The target is a DUF4286 family protein from Duncaniella, possibly a single domain of it.

Target sequence: MTILNTTYYVHETVDAEFRRWVTDVYFPSALNIGGLVKPVFARISMPPQEGMSGYAVQLMAENKETAELWHDNHAADLRAKLSGLMGEKMLFFTTYMEILNP

Starting nanobody, numbered sequentially along the chain: QVQLQESGGGLVQAGGSLRLSCAVSGSFDSILNNGWYRQAPGKQREFVASIERRGSTDYRDSVKGRFTISRDNAKNTVYLQMNSLKPEDTAVYYCNAAIREASGYITIDLYWGQGTQVTVSS

This is the structural model for those sequences.
Amino acid sequence: MTILNTTYYVHETVDAEFRRWVTDVYFPSALNIGGLVKPVFARISMPPQEGMSGYAVQLMAENKETAELWHDNHAADLRAKLSGLMGEKMLFFTTYMEILNP
Amino acid sequence: QVQLQESGGGLVQAGGSLRLSCAVSGSFDSILNNGWYRQAPGKQREFVASIERRGSTDYRDSVKGRFTISRDNAKNTVYLQMNSLKPEDTAVYYCNAAIREASGYITIDLYWGQGTQVTVSS
Repeated sequence: MTILNTTYYVHETVDAEFRRWVTDVYFPSALNIGGLVKPVFARISMPPQEGMSGYAVQLMAENKETAELWHDNHAADLRAKLSGLMGEKMLFFTTYMEILNP
Repeated sequence: QVQLQESGGGLVQAGGSLRLSCAVSGSFDSILNNGWYRQAPGKQREFVASIERRGSTDYRDSVKGRFTISRDNAKNTVYLQMNSLKPEDTAVYYCNAAIREASGYITIDLYWGQGTQVTVSS
């Protein structure tokens, strides 16, 4: 299985709104589309910069190709309004990880 | 150490086009995300577009269909093609990047350019 991980760095002033979006919009919508399971929402212990928090937003796919295709097809649309509202206060990047011990 | 340098800004009439470039130089392993942001006088810096390492793109709604972000991986350069420019697109445009600095460590650092002025006259 493959973890689809998106890391978000968010400014403290939008932190609560970002967290609500992950739980109330992103995860429900992602699960409803299908192909992804087992959401994990974690705060990264070491902050990326002063005044910002880091978050790992993860879902699992059967394999890397499934995770990549899902992300390429859906993530931007789901994130669009949030990116417009957050501006420079939210930055993100996506990585893929194979689960070695499911 | 990593440096970002924007270029391609200038003065253009409404309806015109500009192409911004952002070259990433220095010592690094990989670029995970590139973005374009803009700031008009008296306003906060706002998101314009971004591109992830695999080519997935995000756009601010007001520029969708008019602006295109792209990247040349061989040159470590991200571009913003701006078409059908409007006076409200007038701003200083900044690029940024999320960069893995070196192999052997999982360190992702954020870098910003110095900005390039875009002025759209009516």

All structures and binding changes described here are computed predictions, not laboratory observations.

For the first mutant, L32V+S50K+L110G, the prediction is that binding deteriorates sharply. In the starting design, our baseline, L32 of CDR1 rests on target F93, S50 of CDR2 grazes target F92, and L110 of CDR3 lies against target Y9 and L91. The mutant has no reliable pose. Trimming both leucines and placing a charge beside an aromatic ring could each contribute.

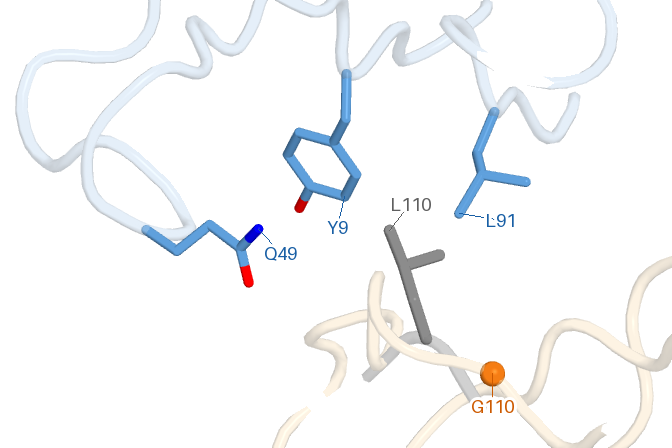
L110G near target Y9, Q49 and L91, with the old side chain gray, the new one orange and target residues blue. In every panel, a dashed line is a polar contact in that particular model; some don't hold up in repeat predictions, and the text doesn't count them.

R54M appears, in the model, to impair binding severely. This CDR2 arginine forms salt bridges with E68 and D72 on a target helix and leans on target Y96. Methionine is long and flexible but uncharged, and the mutant cannot be placed with confidence. The acidic patch probably needs a positive partner.

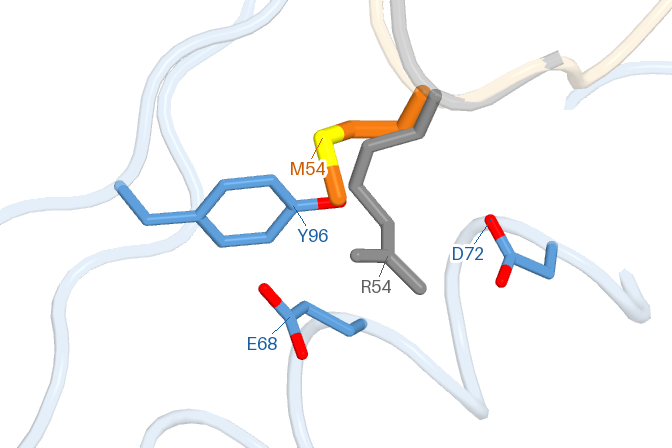
R54M laid onto the baseline pose, beside target E68, D72 and Y96.

The binder is next changed by S50Y+E52Y+R54H, and a large predicted impairment follows. Baseline E52, in CDR2, hydrogen-bonds to target H71 and T94, including the T94 backbone, pairs with target R79 and touches target F92. No dependable pose emerges. The new rings may crowd this polar site, while histidine lacks the reach and steady charge of R54.

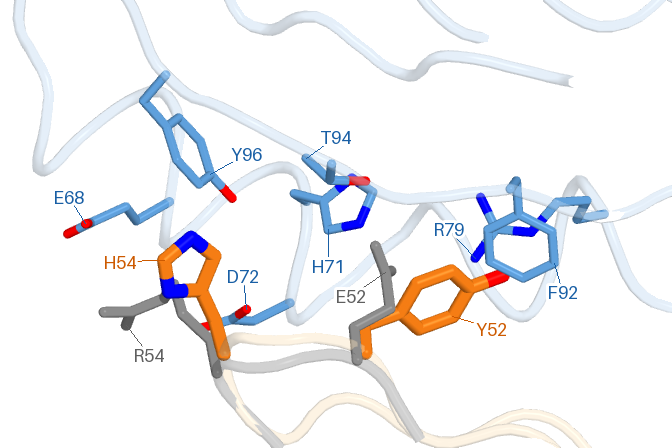
E52Y and R54H laid onto the baseline pose, among target E68, H71, D72, R79, T94 and Y96.

Mutant I108F has lower predicted affinity than the baseline. In CDR3, I108 sits against target F93 and makes a backbone hydrogen bond to target Y9. Phenylalanine keeps both and adds packing on target T7 and Y9, while binder Y105 reaches target residues 95 to 97. However, binder E52, R54 and L110 lose their packing on target F92, Y96 and Y9, respectively. The larger ring seems to gain contacts at the expense of the established fit.

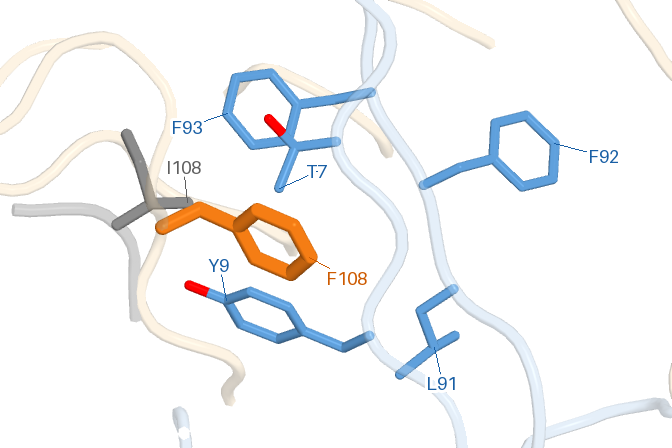
I108F beside target T7, Y9 and F93.

With R54G+S56R+D58S, computed binding deteriorates greatly. These CDR2 edits remove the R54 salt bridges and the one between D58 and target R79. Arginine arrives at position 56, where serine only brushes target H71 and D72, but no credible pose results. A nearby positive charge apparently cannot make up for the combined losses.

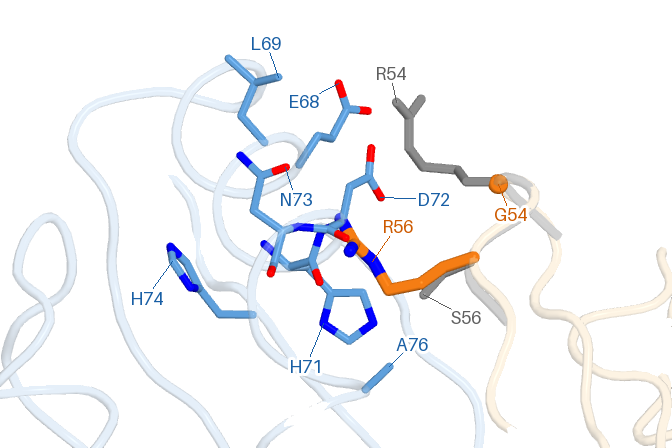
R54G and S56R laid onto the baseline pose, near target E68, H71, D72 and A76.

L110V appears to weaken predicted binding. Valine is still hydrophobic, but it is shorter than leucine and branches closer to the backbone. It may fail to reach target Y9 and L91, although the pose is too uncertain to show this.

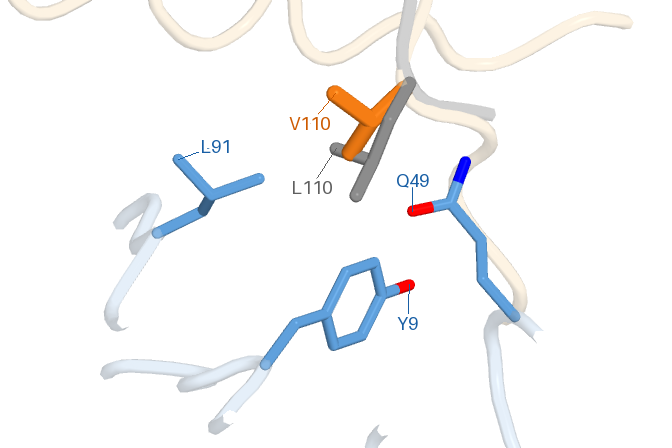
L110V near target Y9, Q49 and L91.

Changing the binder by L32F+D58W+I108L brings a steep predicted loss. L32 and I108 both contact target F93, and their replacements alter the shape presented to that ring. Tryptophan puts bulk where D58 meets target A76 and R79, and removes its charge. Without a trustworthy pose, the edits cannot be weighed separately.

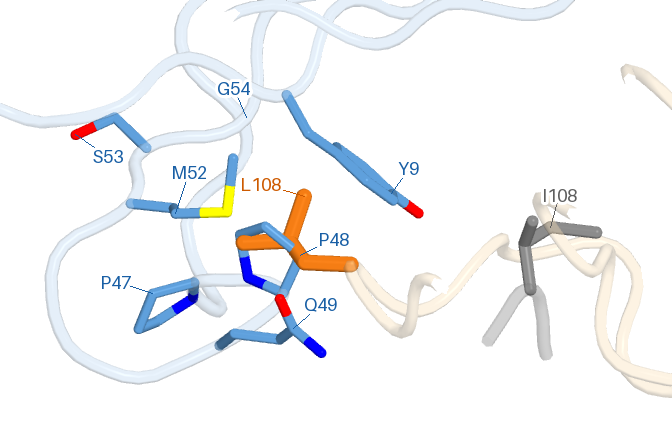
I108L laid onto the baseline pose, near target Y9, P47, P48, Q49 and M52.

Mutant L110G has far lower predicted affinity than the baseline, and again no settled pose. Glycine leaves no side chain to cover target Y9 and L91 and may loosen CDR3. This edit alone could account for the first mutant's result. Leucine, valine and glycine rank in order of size, suggesting that hydrophobic reach matters here.

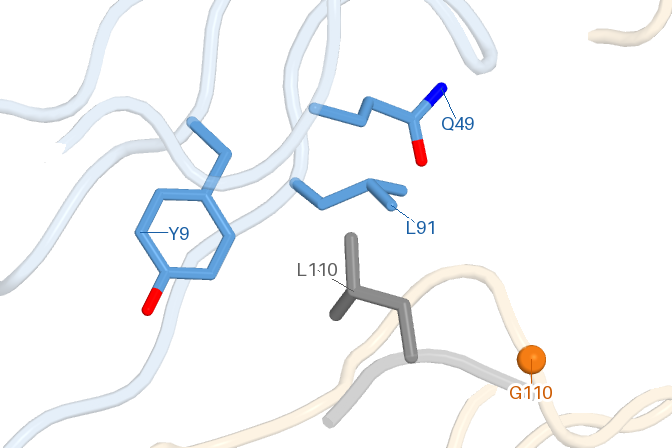
L110G near target Y9, Q49 and L91.

For Y105R, the prediction is that binding improves. Neither tyrosine nor arginine at this CDR3 position holds a steady contact with the target. Elsewhere, binder D58 gains packing on target F92, and framework K64 forms a salt bridge with target D77. The benefit may be indirect, since the edited residue's contacts do not explain it. Y105R joins the baseline.

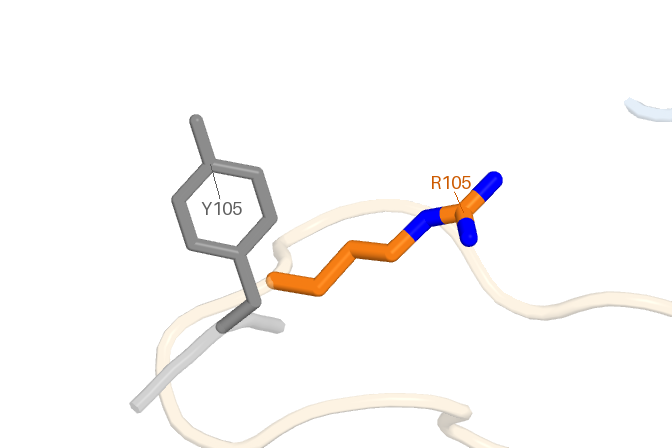
Y105R, with no target residue close enough to be drawn.

N34S appears to impair binding in the model. This CDR1 position has no lasting target contact before or after. Binder E52 and A98 gain packing on target H71 and F93, respectively, but E52 loses its bond to the target's T94 backbone. Binder R54 also slips off target Y96, and D58 off target F92. Asparagine may help support the binding loops from behind.

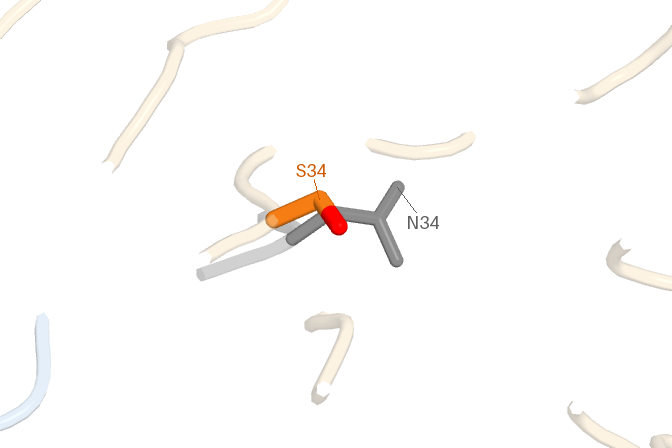
N34S, with no target residue near enough to be shown.

The binder is changed by S56Q+N96M+T107S, and the computed result is a strong impairment. Q56 in CDR2 now packs against target H71. In CDR3, M96 only skims target L91, as asparagine did, and S107 gives up threonine's faint touch on target M46. The bridge from binder K64 to target D77 disappears. These modest shifts do not readily explain so large a drop.

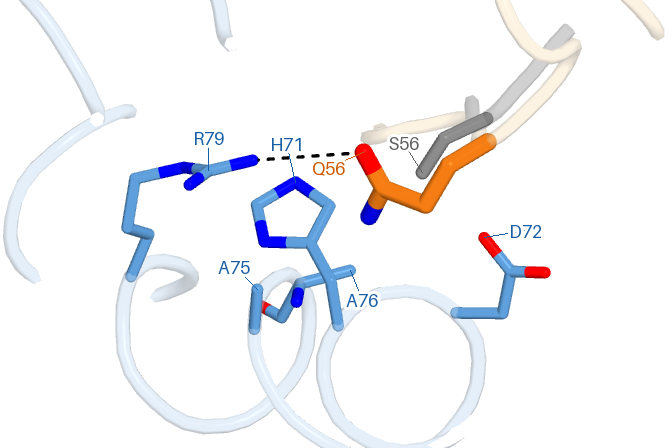
S56Q beside target H71, D72, A76 and R79.

Mutant L32W+E52L+T107I falls far below the baseline in predicted affinity. Tryptophan adds considerable bulk next to target F93, leucine cannot make the side-chain hydrogen bonds of E52 to target H71 and T94, and isoleucine replaces a threonine that hardly meets the target. The pose is unresolved, so no single cause can be assigned.

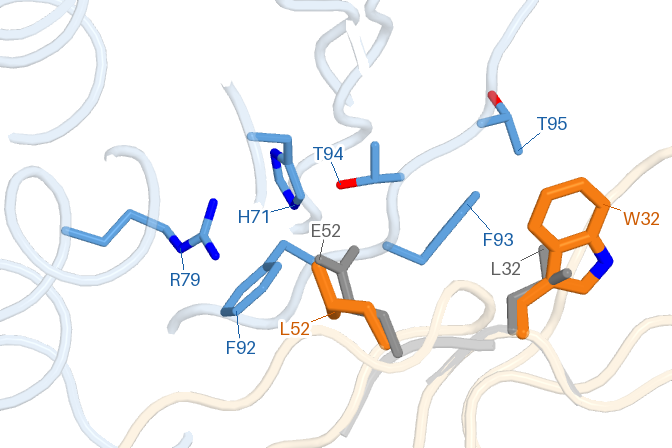
E52L and L32W laid onto the baseline pose, near target H71, F92, F93 and T94.

With A98L+A102S+D109N, all in CDR3, predicted binding improves greatly. A98 only grazes target F93, whereas L98 packs against target Y9 and L91. Positions 102 and 109 make no steady target contact in either form. Binder I106 gains target M46, while binder Y37, R54 and L110 lose packing on target G87, Y96 and Y9, respectively. Better filling of the hydrophobic patch by leucine is a plausible explanation, but no mutant isolates it, and removing the charge at 109 could also matter. All three edits enter the baseline.

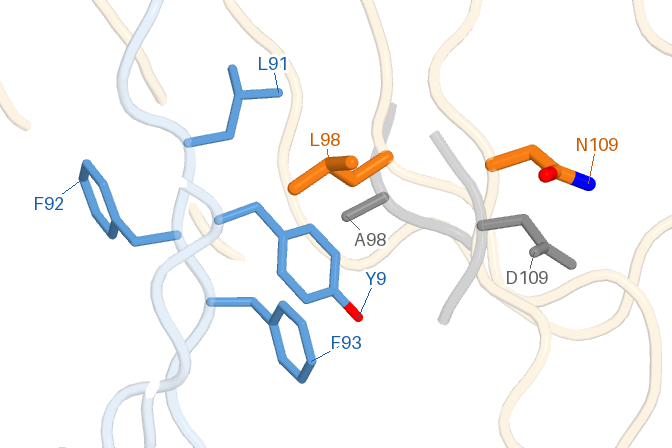
A98L and D109N near target Y9, L91, F92 and F93.

E52S+D58H+L98N appears to damage modelled binding badly. Serine lacks glutamate's reach toward target H71 and T94, histidine gives up the salt bridge to target R79, and asparagine brings a polar amide to target Y9 and L91. Any of these might explain why no convincing pose is found.

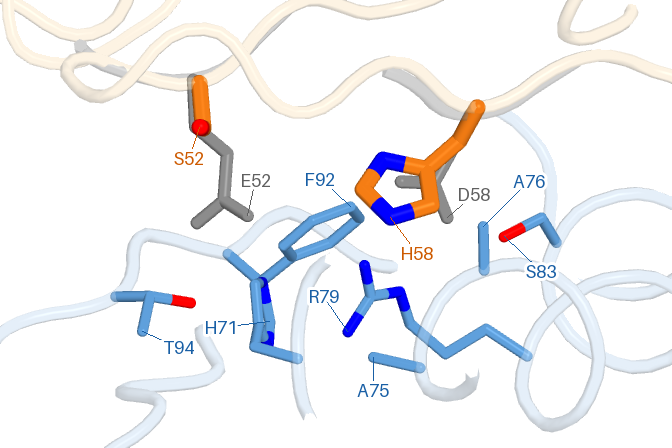
E52S and D58H laid onto the baseline pose, among target H71, A76, R79, F92 and T94.

The edit E52D is followed by a major predicted impairment, with no reliable pose. Aspartate keeps the negative charge but is one methylene shorter. The hydrogen bonds to target H71 and T94 therefore seem to depend on exactly where the carboxylate sits.

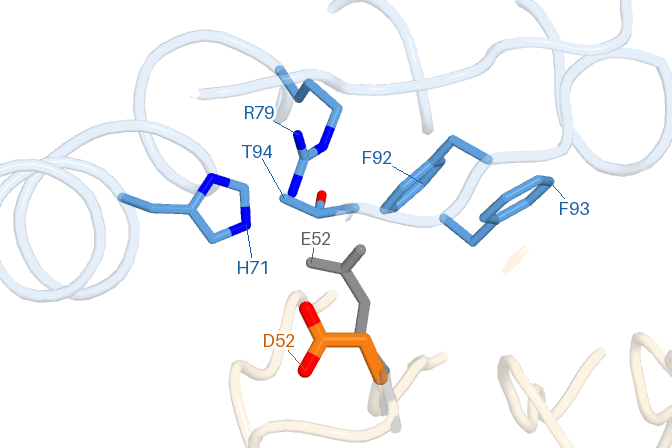
E52D laid onto the baseline pose, near target H71, R79, F92 and T94.

Mutant D58Y has much lower predicted affinity than the baseline. Tyrosine still packs on target A76 and F92, but trades the salt bridge with target R79 for packing and a hydrogen bond. Binder F47 shifts from target S83 to G87, and binder R54 regains target Y96. Meanwhile, binder E52 loses its hydrogen bond to target H71, and K64 its bridge to target D77. The ring's added surface seems a poor exchange for these polar interactions.

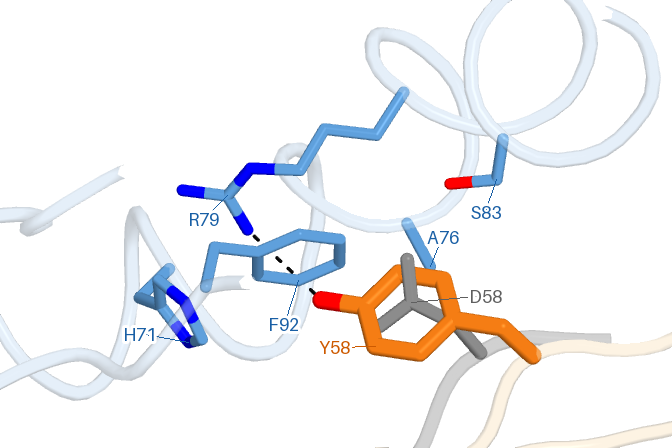
D58Y beside target H71, A76, R79, S83 and F92.

For E52L, the model indicates that binding deteriorates drastically, and it finds no firm pose. Leucine could in principle pack on target F92, but its side chain cannot hydrogen-bond to target H71 or T94. Together with E52D, this suggests that the site needs both length and polarity.

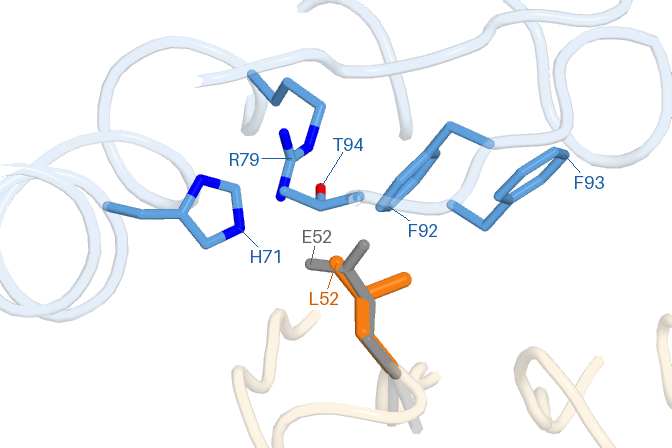
E52L laid onto the baseline pose, near target H71, R79, F92 and T94.

The best design overall carries A98L+A102S+Y105R+D109N. It is predicted to bind far better than the starting nanobody, with a confidently modelled interface.

Final sequence: QVQLQESGGGLVQAGGSLRLSCAVSGSFDSILNNGWYRQAPGKQREFVASIERRGSTDYRDSVKGRFTISRDNAKNTVYLQMNSLKPEDTAVYYCNALIRESSGRITINLYWGQGTQVTVSS

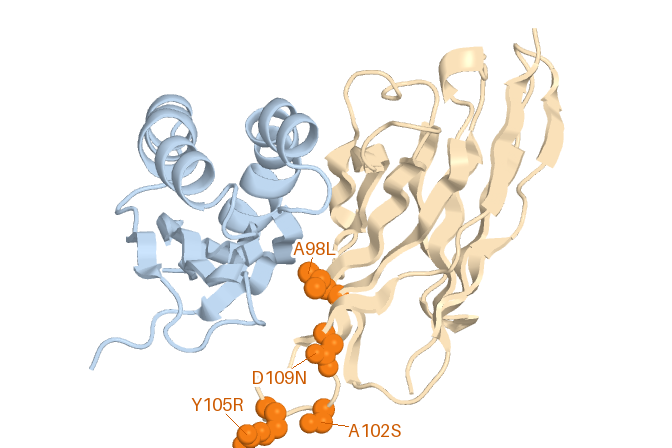
The whole final complex, with the target pale blue, the binder pale orange and side chains that differ from the start as orange spheres.

Against this target, the predictions favor aliphatic side chains on the hydrophobic strands and precisely placed charges toward the helices. Binder L32 and I108 cover target F93, L98 and I108 meet target Y9, and L98 and L110 cover target L91. In CDR2, they favor glutamate at 52 for target H71 and T94, arginine at 54 for target E68 and D72, and aspartate at 58 for target R79.

Other contacts complete the modelled site but are not tested by edits of their own. Binder N33 bonds to the target's F92 backbone, and I106 touches target M46. From the framework, Y37, R45 and W112 gather around target E88, F47 rests on target S83, and K64 pairs with target D77.

The predictions disfavor neutralizing the CDR2 charges, shortening E52 or L110, and placing aromatic rings at 58 or 108, even when those add contacts. Residues without steady target contact matter too: the model prefers asparagine to serine at 34, and arginine to tyrosine at 105.